Designing a minibinder against Coemansia replication factor A protein 1

The target was replication factor A protein 1 from Coemansia, possibly a single domain of it.

Target sequence: MTCSLQLMTVAQVSGMLNGATDMVALFTVQGKVSKIYSASLVYNSCSDNNCGGTVSQVIASNEWICKTCKRKWPNPKYVYNFLFDISDSASQTRLQCLGKIGDLLLGTAASEMAELQHRDNMEFGEKIAAAKNKAYVFKCNTRSDTFLGITRVIISVLDIHKVV

Starting minibinder: QEVNLTRAEVRAARAEARRVAERLWELGVYPFPPNRSRYNFGDDRKLGDPEYQRQLLEVLRALREALREAEAQ

The two are predicted to dock like this:
Amino acid sequence: MTCSLQLMTVAQVSGMLNGATDMVALFTVQGKVSKIYSASLVYNSCSDNNCGGTVSQVIASNEWICKTCKRKWPNPKYVYNFLFDISDSASQTRLQCLGKIGDLLLGTAASEMAELQHRDNMEFGEKIAAAKNKAYVFKCNTRSDTFLGITRVIISVLDIHKVV
Amino acid sequence: QEVNLTRAEVRAARAEARRVAERLWELGVYPFPPNRSRYNFGDDRKLGDPEYQRQLLEVLRALREALREAEAQ
């Protein structure tokens, strides 16, 4: 059987998040970006591409140490990791943007957005605002994530295509 | 750093961490890095384990800091 991606509505995707709809591991959905949650937009990642752990800056130093592999780096690898809402005329749902897809959504590299956010300037907000109200078809992957005994359905974006 | 909490204190810290994580989710903040299943503190057999307790308190501190940042925006 050809493994074609199921096209889902925003309402069906929302139903997966709240348990009203059966989970679909891989699908597409069309929607308009309605909100970007920018409080934790960029993640400080280990520069080892095979690790991906969180790095922390060593106090009184310009070194960063990975909490997972314990290696030291002169800089983090800045990676987009944020939630955002998409909507259609009837419904709204929440997706996760991870990695280079954020470059496409925001038109700006993660390192640049991290710098702008620290400067607390209007440009950071303008970049966020400029990304809203644009319509895409999103290719998505669904997973369950358990934290502190609470399990959530997380839907991550694998690819996007503009809708004219 | 030595950690010596009662089981009740550990349960309270875990419950507090859960409340903070739920609030972060409401604010649209994903509360930990992308591949985070190792932060599942659901095993009650480990409530007395000092390493479990230390890690839980570290997670709680990080969650509280993230919440302060999210609410300041």

All the structures and binding effects described here came from computation rather than from measurement.

1. E22Q left the modelled interface about as good as that of the starting design, which remained the parent. In the binder's first helix, E22 had rested against target I150 and formed a salt bridge with target R152. Glutamine is similar in size but uncharged, and it kept only a hydrogen bond to R152. Elsewhere, binder R36 picked up a salt bridge with target D145. Either the charge at position 22 mattered little or the new pairing made up for it.

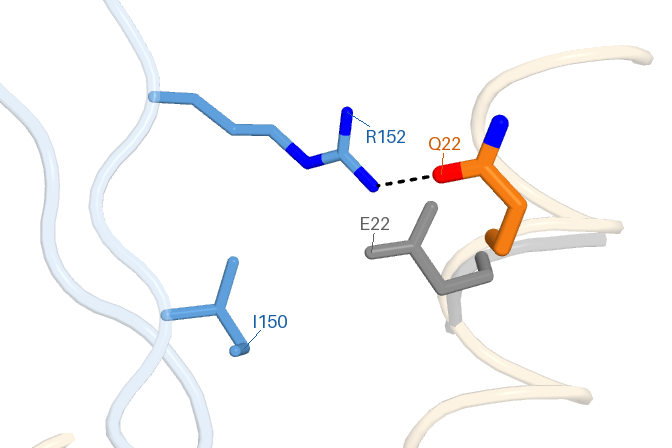
Binder replacement E22Q near target I150 and R152, with the old side chain in gray, the new one in orange and target residues in blue. These views use one predicted model apiece and draw its polar contacts as dashes; only those that persist from model to model count as bonds in the text.

2. E26Y+F32L came out level with the parent in the prediction and was not kept. Binder E26, in the first helix, had only grazed target R94, and tyrosine found no lasting partner there. In the binder's loop, the smaller leucine at 32 gave up phenylalanine's contact with target F147 and lay against target N81. Binder R36 now leaned on F147, perhaps covering for the missing ring.

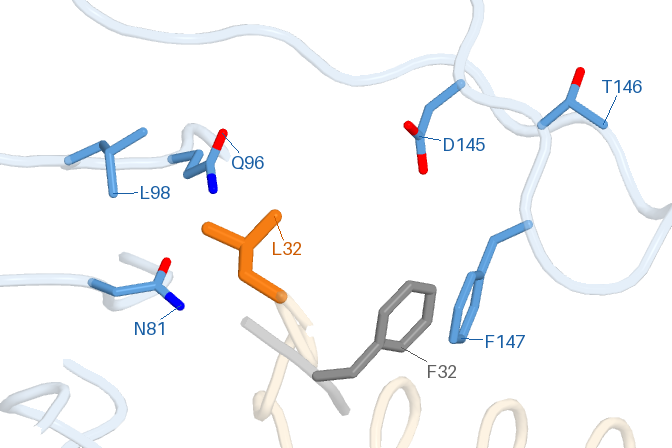
Binder replacement F32L, with target N81, Q96, L98, D145, T146 and F147.

3. With F32Y+Q73M, the modelled interface was again essentially unchanged, and the parent stayed. Tyrosine at binder position 32 held on to target F147 and used its hydroxyl to hydrogen bond with target R152. At the binder's C-terminus, methionine lay against target S38 and A39 but could not make glutamine's hydrogen bond to the A39 backbone. The gain and loss may have cancelled, or neither may have counted for much.

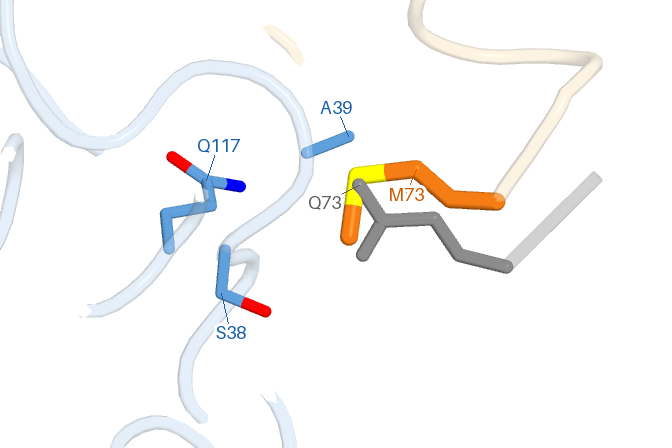
Binder replacement Q73M, with target S38, A39 and Q117.

4. R18F+Y30G+F32L came out behind in the prediction and was dropped. The variant could not be placed reliably on the target, so only the old contacts offered clues. Binder R18, in the first helix, had hydrogen bonded to the backbone of target L148 and lain along L148 and I150. Binder Y30, in the loop, had covered target L83 and I154 and hydrogen bonded to D145. Neither phenylalanine nor glycine has a side chain able to supply those bonds. Since F32L had been tolerated in variant 2, the other replacements were the likelier culprits.

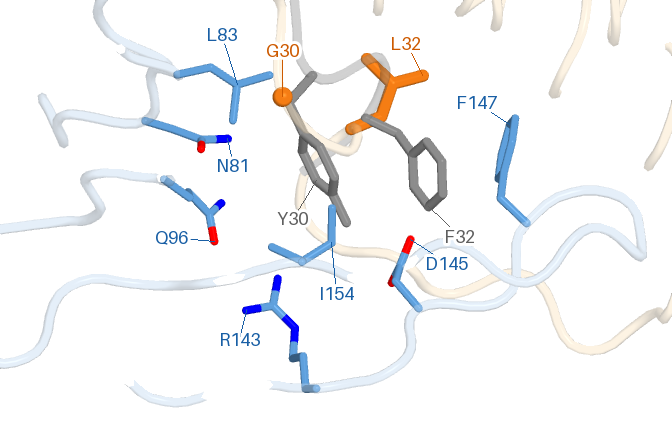
Binder replacements Y30G and F32L, with target N81, L83, Q96, R143, D145, F147 and I154.

5. E22L+V29Y made no real difference to the prediction, so the starting design was still the parent. Leucine at binder position 22 preserved the contact with target I150 while giving up the salt bridge to R152, a further hint that this charge pair was dispensable. In the binder's loop, V29 had touched target S40, whereas the larger tyrosine reached target Y37 and A39, with no evident benefit.

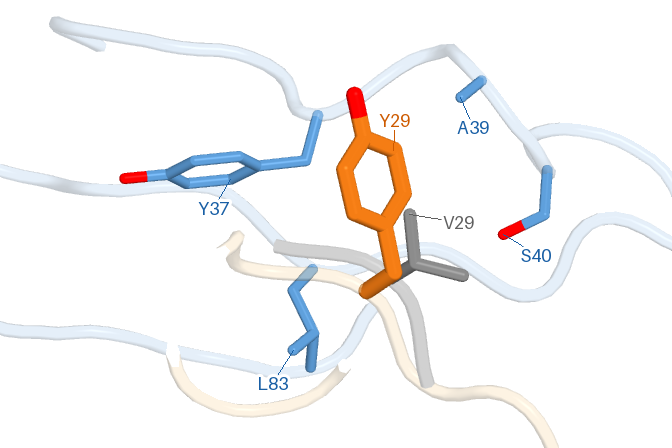
Binder replacement V29Y, with target Y37, A39, S40 and L83.

6. P33I improved the modelled interface, and this variant became the parent. Proline in the binder's loop had sat against target Y43. Isoleucine met target F147 instead, and neighbouring binder F32 took over Y43. Binder R36 also settled against F147 and formed a salt bridge with target D145. Replacing proline frees the backbone, so the loop probably rearranged to put a branched hydrophobic side chain on the F147 ring. The R36 contacts had each appeared earlier without a gain, which made them a less convincing explanation on their own.

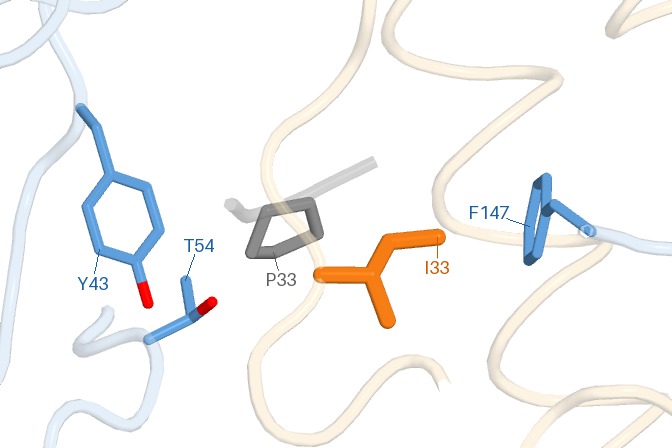
Binder replacement P33I, with target Y43, T54 and F147.

7. Under R18Q+W25R the modelled interface deteriorated, and the variant was discarded. Glutamine at binder position 18 kept the hydrogen bond and packing with target L148 but no longer reached I150. Further along the first helix, binder W25 had spread its indole over target L83, R94, R152 and I154. Arginine retained the backbone hydrogen bond to R94 and the contact with R152, but left the hydrophobic residues and brought positive charge close to both target arginines. Binder R61 also ended up near the similarly charged target K67. Lost packing and repulsion were both plausible causes.

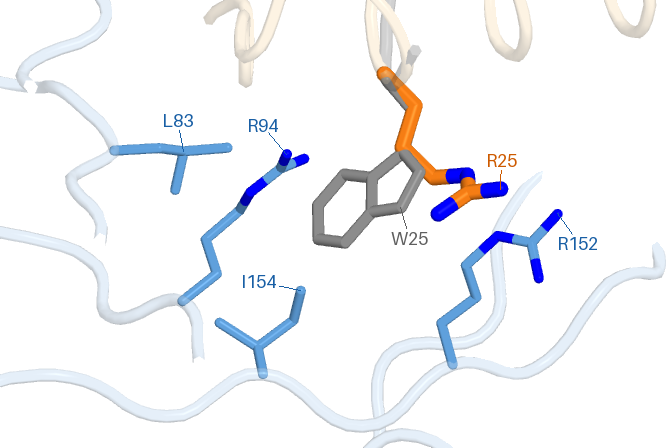
Binder replacement W25R, with target L83, R94, R152 and I154.

8. R18Y alone came out behind the parent in the prediction and was not carried forward. Tyrosine still hydrogen bonded to the backbone of target L148 and lay against that residue, but the contact with target I150 disappeared. This single replacement showed that arginine was preferred over tyrosine at binder position 18, perhaps because a long, flexible side chain follows this target loop more easily than a rigid ring.

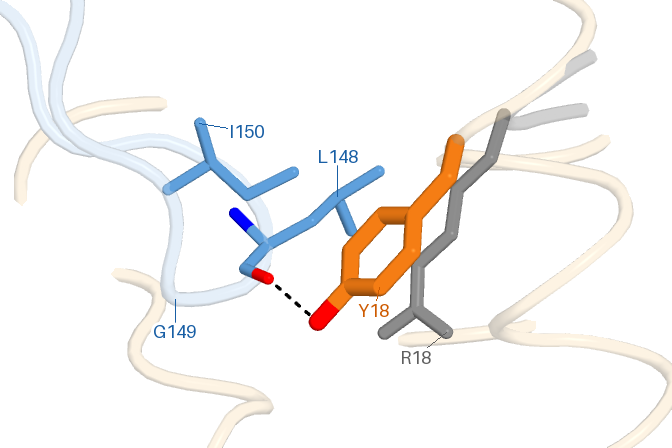
Binder replacement R18Y, with target L148, G149 and I150.

9. R18Y+F32Y+I33V also fell behind in the prediction, leaving the parent in place. This time binder Y18 touched target L148, G149 and I150 and kept the backbone hydrogen bond, so a missing I150 contact was unlikely to be the whole problem with tyrosine. Binder Y32 stayed on target Y43 and the shorter V33 stayed on target F147, although V59 in the binder's second helix lost touch with F147. The contacts did not clearly explain the result, but R18Y had already been unfavorable by itself.

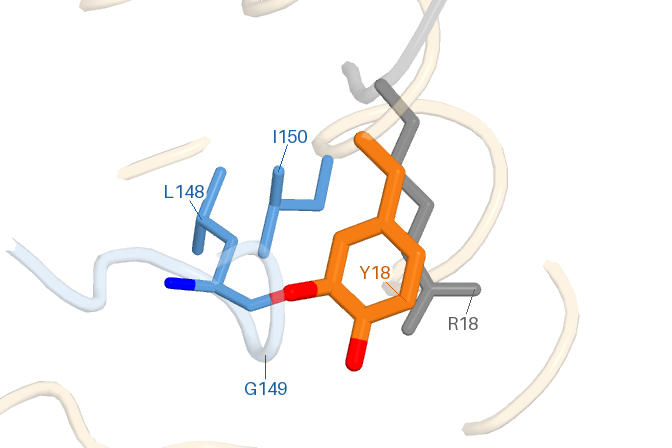
Binder replacement R18Y in the R18Y+F32Y+I33V variant, with target L148, G149 and I150.

10. A21Y+Y30Q came out ahead in the prediction and took over as the parent. Alanine 21, in the binder's first helix, had been too short to do more than brush target L148 and R152. Tyrosine reached both of them and F147 as well, apparently filling unused space. At binder position 30, glutamine stayed on target L83 and hydrogen bonded to target N81 and Q96, while tyrosine's contacts with I154 and D145 were lost. The added ring at 21 was an attractive explanation, although the two replacements were not tested separately.

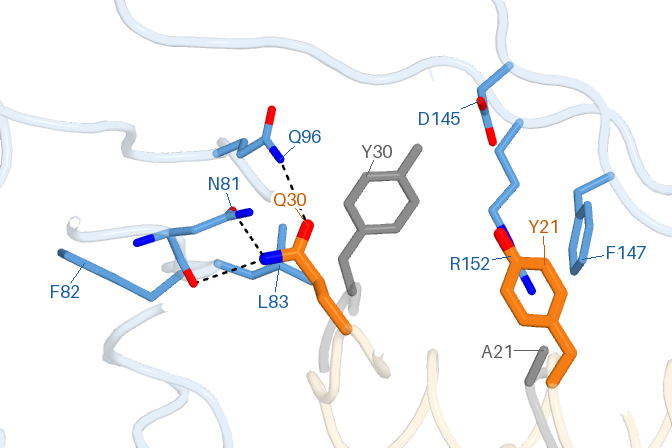
Binder replacements Y30Q and A21Y, with target N81, F82, L83, Q96, D145, F147 and R152.

11. With A13V+G42D+Y52F the modelled interface improved, and all three replacements passed into the parent. Binder positions 13 and 52, in the first and second helices, had no persistent target contact before or after. In the loop, binder G42 had hardly reached target G149, whereas aspartate hydrogen bonded to its backbone, a natural role for a short carboxylate. Binder Y21 also gained target I150, while binder A17 eased away from L148. The new hydrogen bond was the most direct change, but the helix replacements could have helped through the binder's own fold.

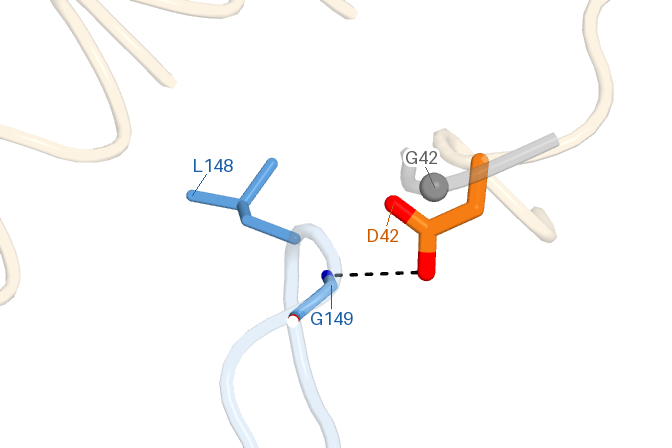
Binder replacement G42D, with target L148 and G149.

12. A17Y+I33M+F41W made the modelled interface deteriorate sharply and was rejected. Binder A17, in the first helix, had only skimmed target L148, and tyrosine now pressed on both F147 and L148. In the binder's loop, methionine at 33 kept the F147 contact, but tryptophan at 41 held only L148 where phenylalanine had held F147 too. Meanwhile binder Y21 lost target L148 and I150, and binder Q30 lost its hydrogen bond to target N81. The extra bulk probably crowded an already occupied patch and displaced useful contacts.

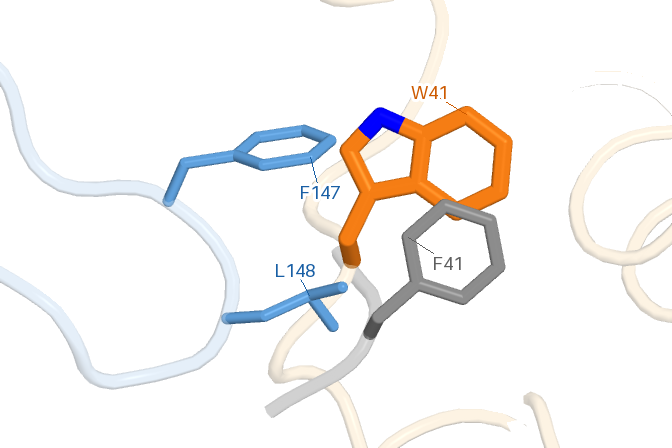
Binder replacement F41W, with target F147 and L148.

13. E22S+L27N+R36Q came out far behind in the prediction, so the parent was retained. Serine at binder position 22 hydrogen bonded to target R152 but left I150. Position 27, in the same helix, made only glancing contact with target Y37 as either residue. In the loop, binder Q36 still lay on target F147 but had no charge to pair with D145, and binder W25 lost its packing against target R94. The broken salt bridge was a reasonable suspect, though swapping a helical leucine for asparagine may also have unsettled the binder.

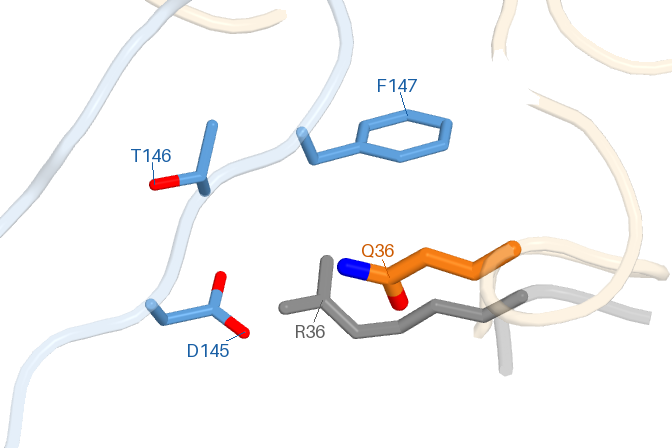
Binder replacement R36Q, with target D145, T146 and F147.

14. Y21M+W25R likewise trailed the parent by a wide margin in the prediction and was set aside. No trustworthy binding arrangement emerged, so the new side chains had no contacts to interpret. In the parent, binder Y21 had covered target F147, L148 and I150, and binder W25 had covered L83, R94, R152 and I154. Removing both rings from the same face of the helix presumably took away much of its fit to the target.

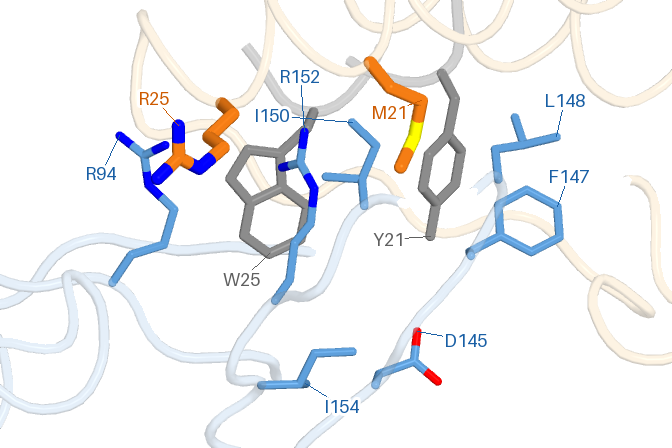
Binder replacements Y21M and W25R, with target R94, D145, F147, L148, I150, R152 and I154.

15. For W25R+Q30H, the modelled interface deteriorated badly, and the parent stood. Of tryptophan's partners, binder R25 kept only target R152. Histidine at binder position 30 touched target L83 and I154 and hydrogen bonded to Q96, but no longer to N81. Binder R18 and E22 came off target I150 and binder Y21 came off L148, while binder R36 gained a hydrogen bond to the target T146 backbone. Those losses along the first helix suggested that W25 helped seat the whole helix.

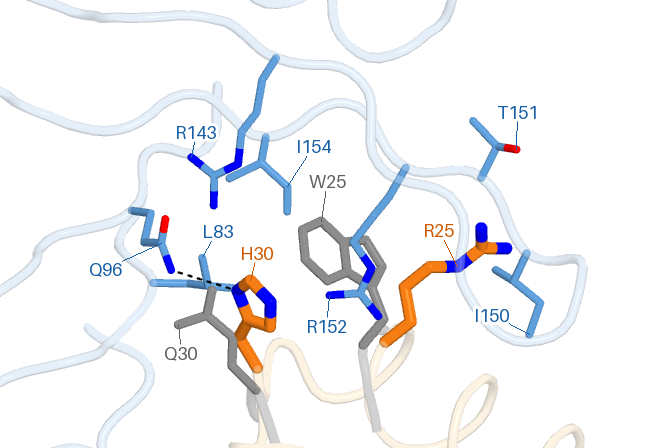
Binder replacements Q30H and W25R, with target L83, Q96, R143, I150, T151, R152 and I154.

16. Y21V+W25Y+D42G came out behind in the prediction and was not adopted. Binder V21 reached only target F147, abandoning L148 and I150. Binder Y25 reproduced most of tryptophan's contacts but missed target I154, and glycine at 42 lost the hydrogen bond to target G149. Binder A17 returned to target L148, while binder E22 left I150 and binder Q30 stopped packing against Q96. Each replacement shrank a contacting side chain, so the cost may have been shared. The decline was milder than in variants 14 and 15, consistent with a ring being a better substitute at 25 than arginine.

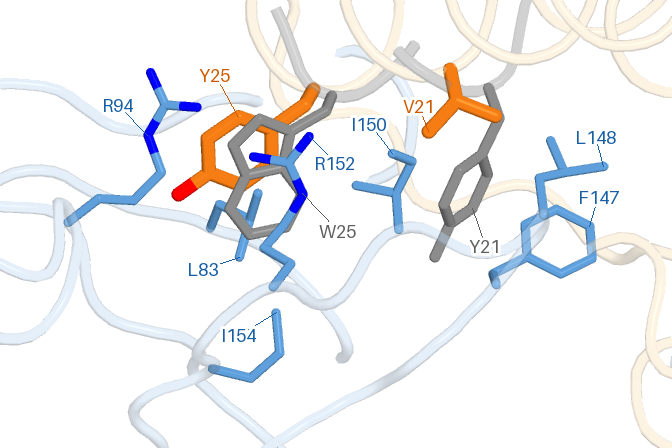
Binder replacements W25Y and Y21V, with target L83, R94, F147, L148, I150, R152 and I154.

17. Q30Y+S37D+E69A improved the modelled interface and was kept. Back at binder position 30, tyrosine lay across target L83, Q96 and I154, hydrogen bonded to R143 and D145, and met N81 through its own backbone. Binder D37 in the loop and A69 in the second helix only brushed target F147 and A39, respectively, where the old residues had had no regular contact. Binder A17 gained target L148, Y21 gained R152 and P34 gained G53. The tyrosine, combining a broad ring with a polar tip, was the likeliest contributor. That also suggested variant 10 had owed more to A21Y than to Y30Q.

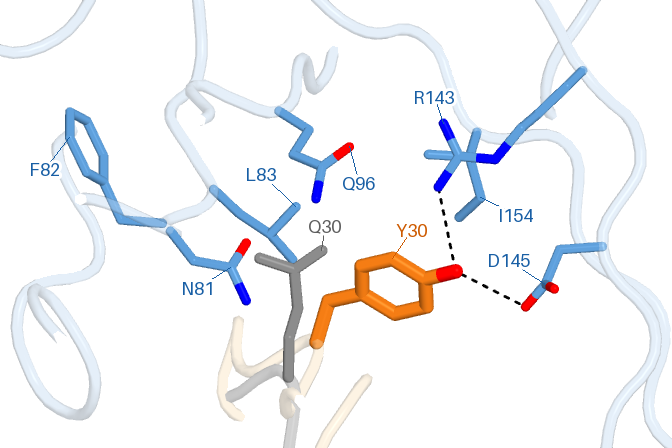
Binder replacement Q30Y, with target N81, F82, L83, Q96, R143, D145 and I154.

Variant 17 was the best design overall, far ahead of the start in the prediction and with a confidently modelled interface. It carried A13V+A21Y+P33I+S37D+G42D+Y52F+E69A, with position 30 back at its original tyrosine.

Final minibinder: QEVNLTRAEVRAVRAEARRVYERLWELGVYPFIPNRDRYNFDDDRKLGDPEFQRQLLEVLRALREALRAAEAQ

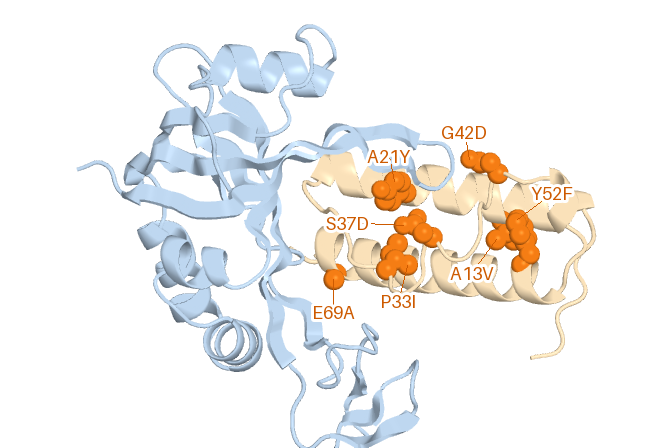
The final complex, with the target in pale blue, the binder in pale orange and side chains that differ from the start as orange spheres.

Overall, the predictions favored a binder that covered two neighbouring target surfaces. On the strands, they favored tryptophan at binder position 25 over target L83, R94, R152 and I154, and tyrosine at 30 to combine packing with hydrogen bonds to target R143 and D145. Around target F147 to I150, they favored arginine at binder position 18, tyrosine at 21, isoleucine at 33 and phenylalanine at 41. Polar support came from binder R36 pairing with target D145 and binder D42 bonding to the target G149 backbone. Only the preferences at 18 and 33 were isolated by single replacements, so the others were less certain.

Binder positions 26, 29, 32 and 73 appeared tolerant, and position 22 did not seem to need its charge. The predictions argued against placing arginine at 25 beside the target's own arginines, putting a ring at 18, shrinking the aromatics at 21 and 25, removing the charge at 36, or adding bulk at 17 and 41 once Y21 occupied the space by target F147 and L148.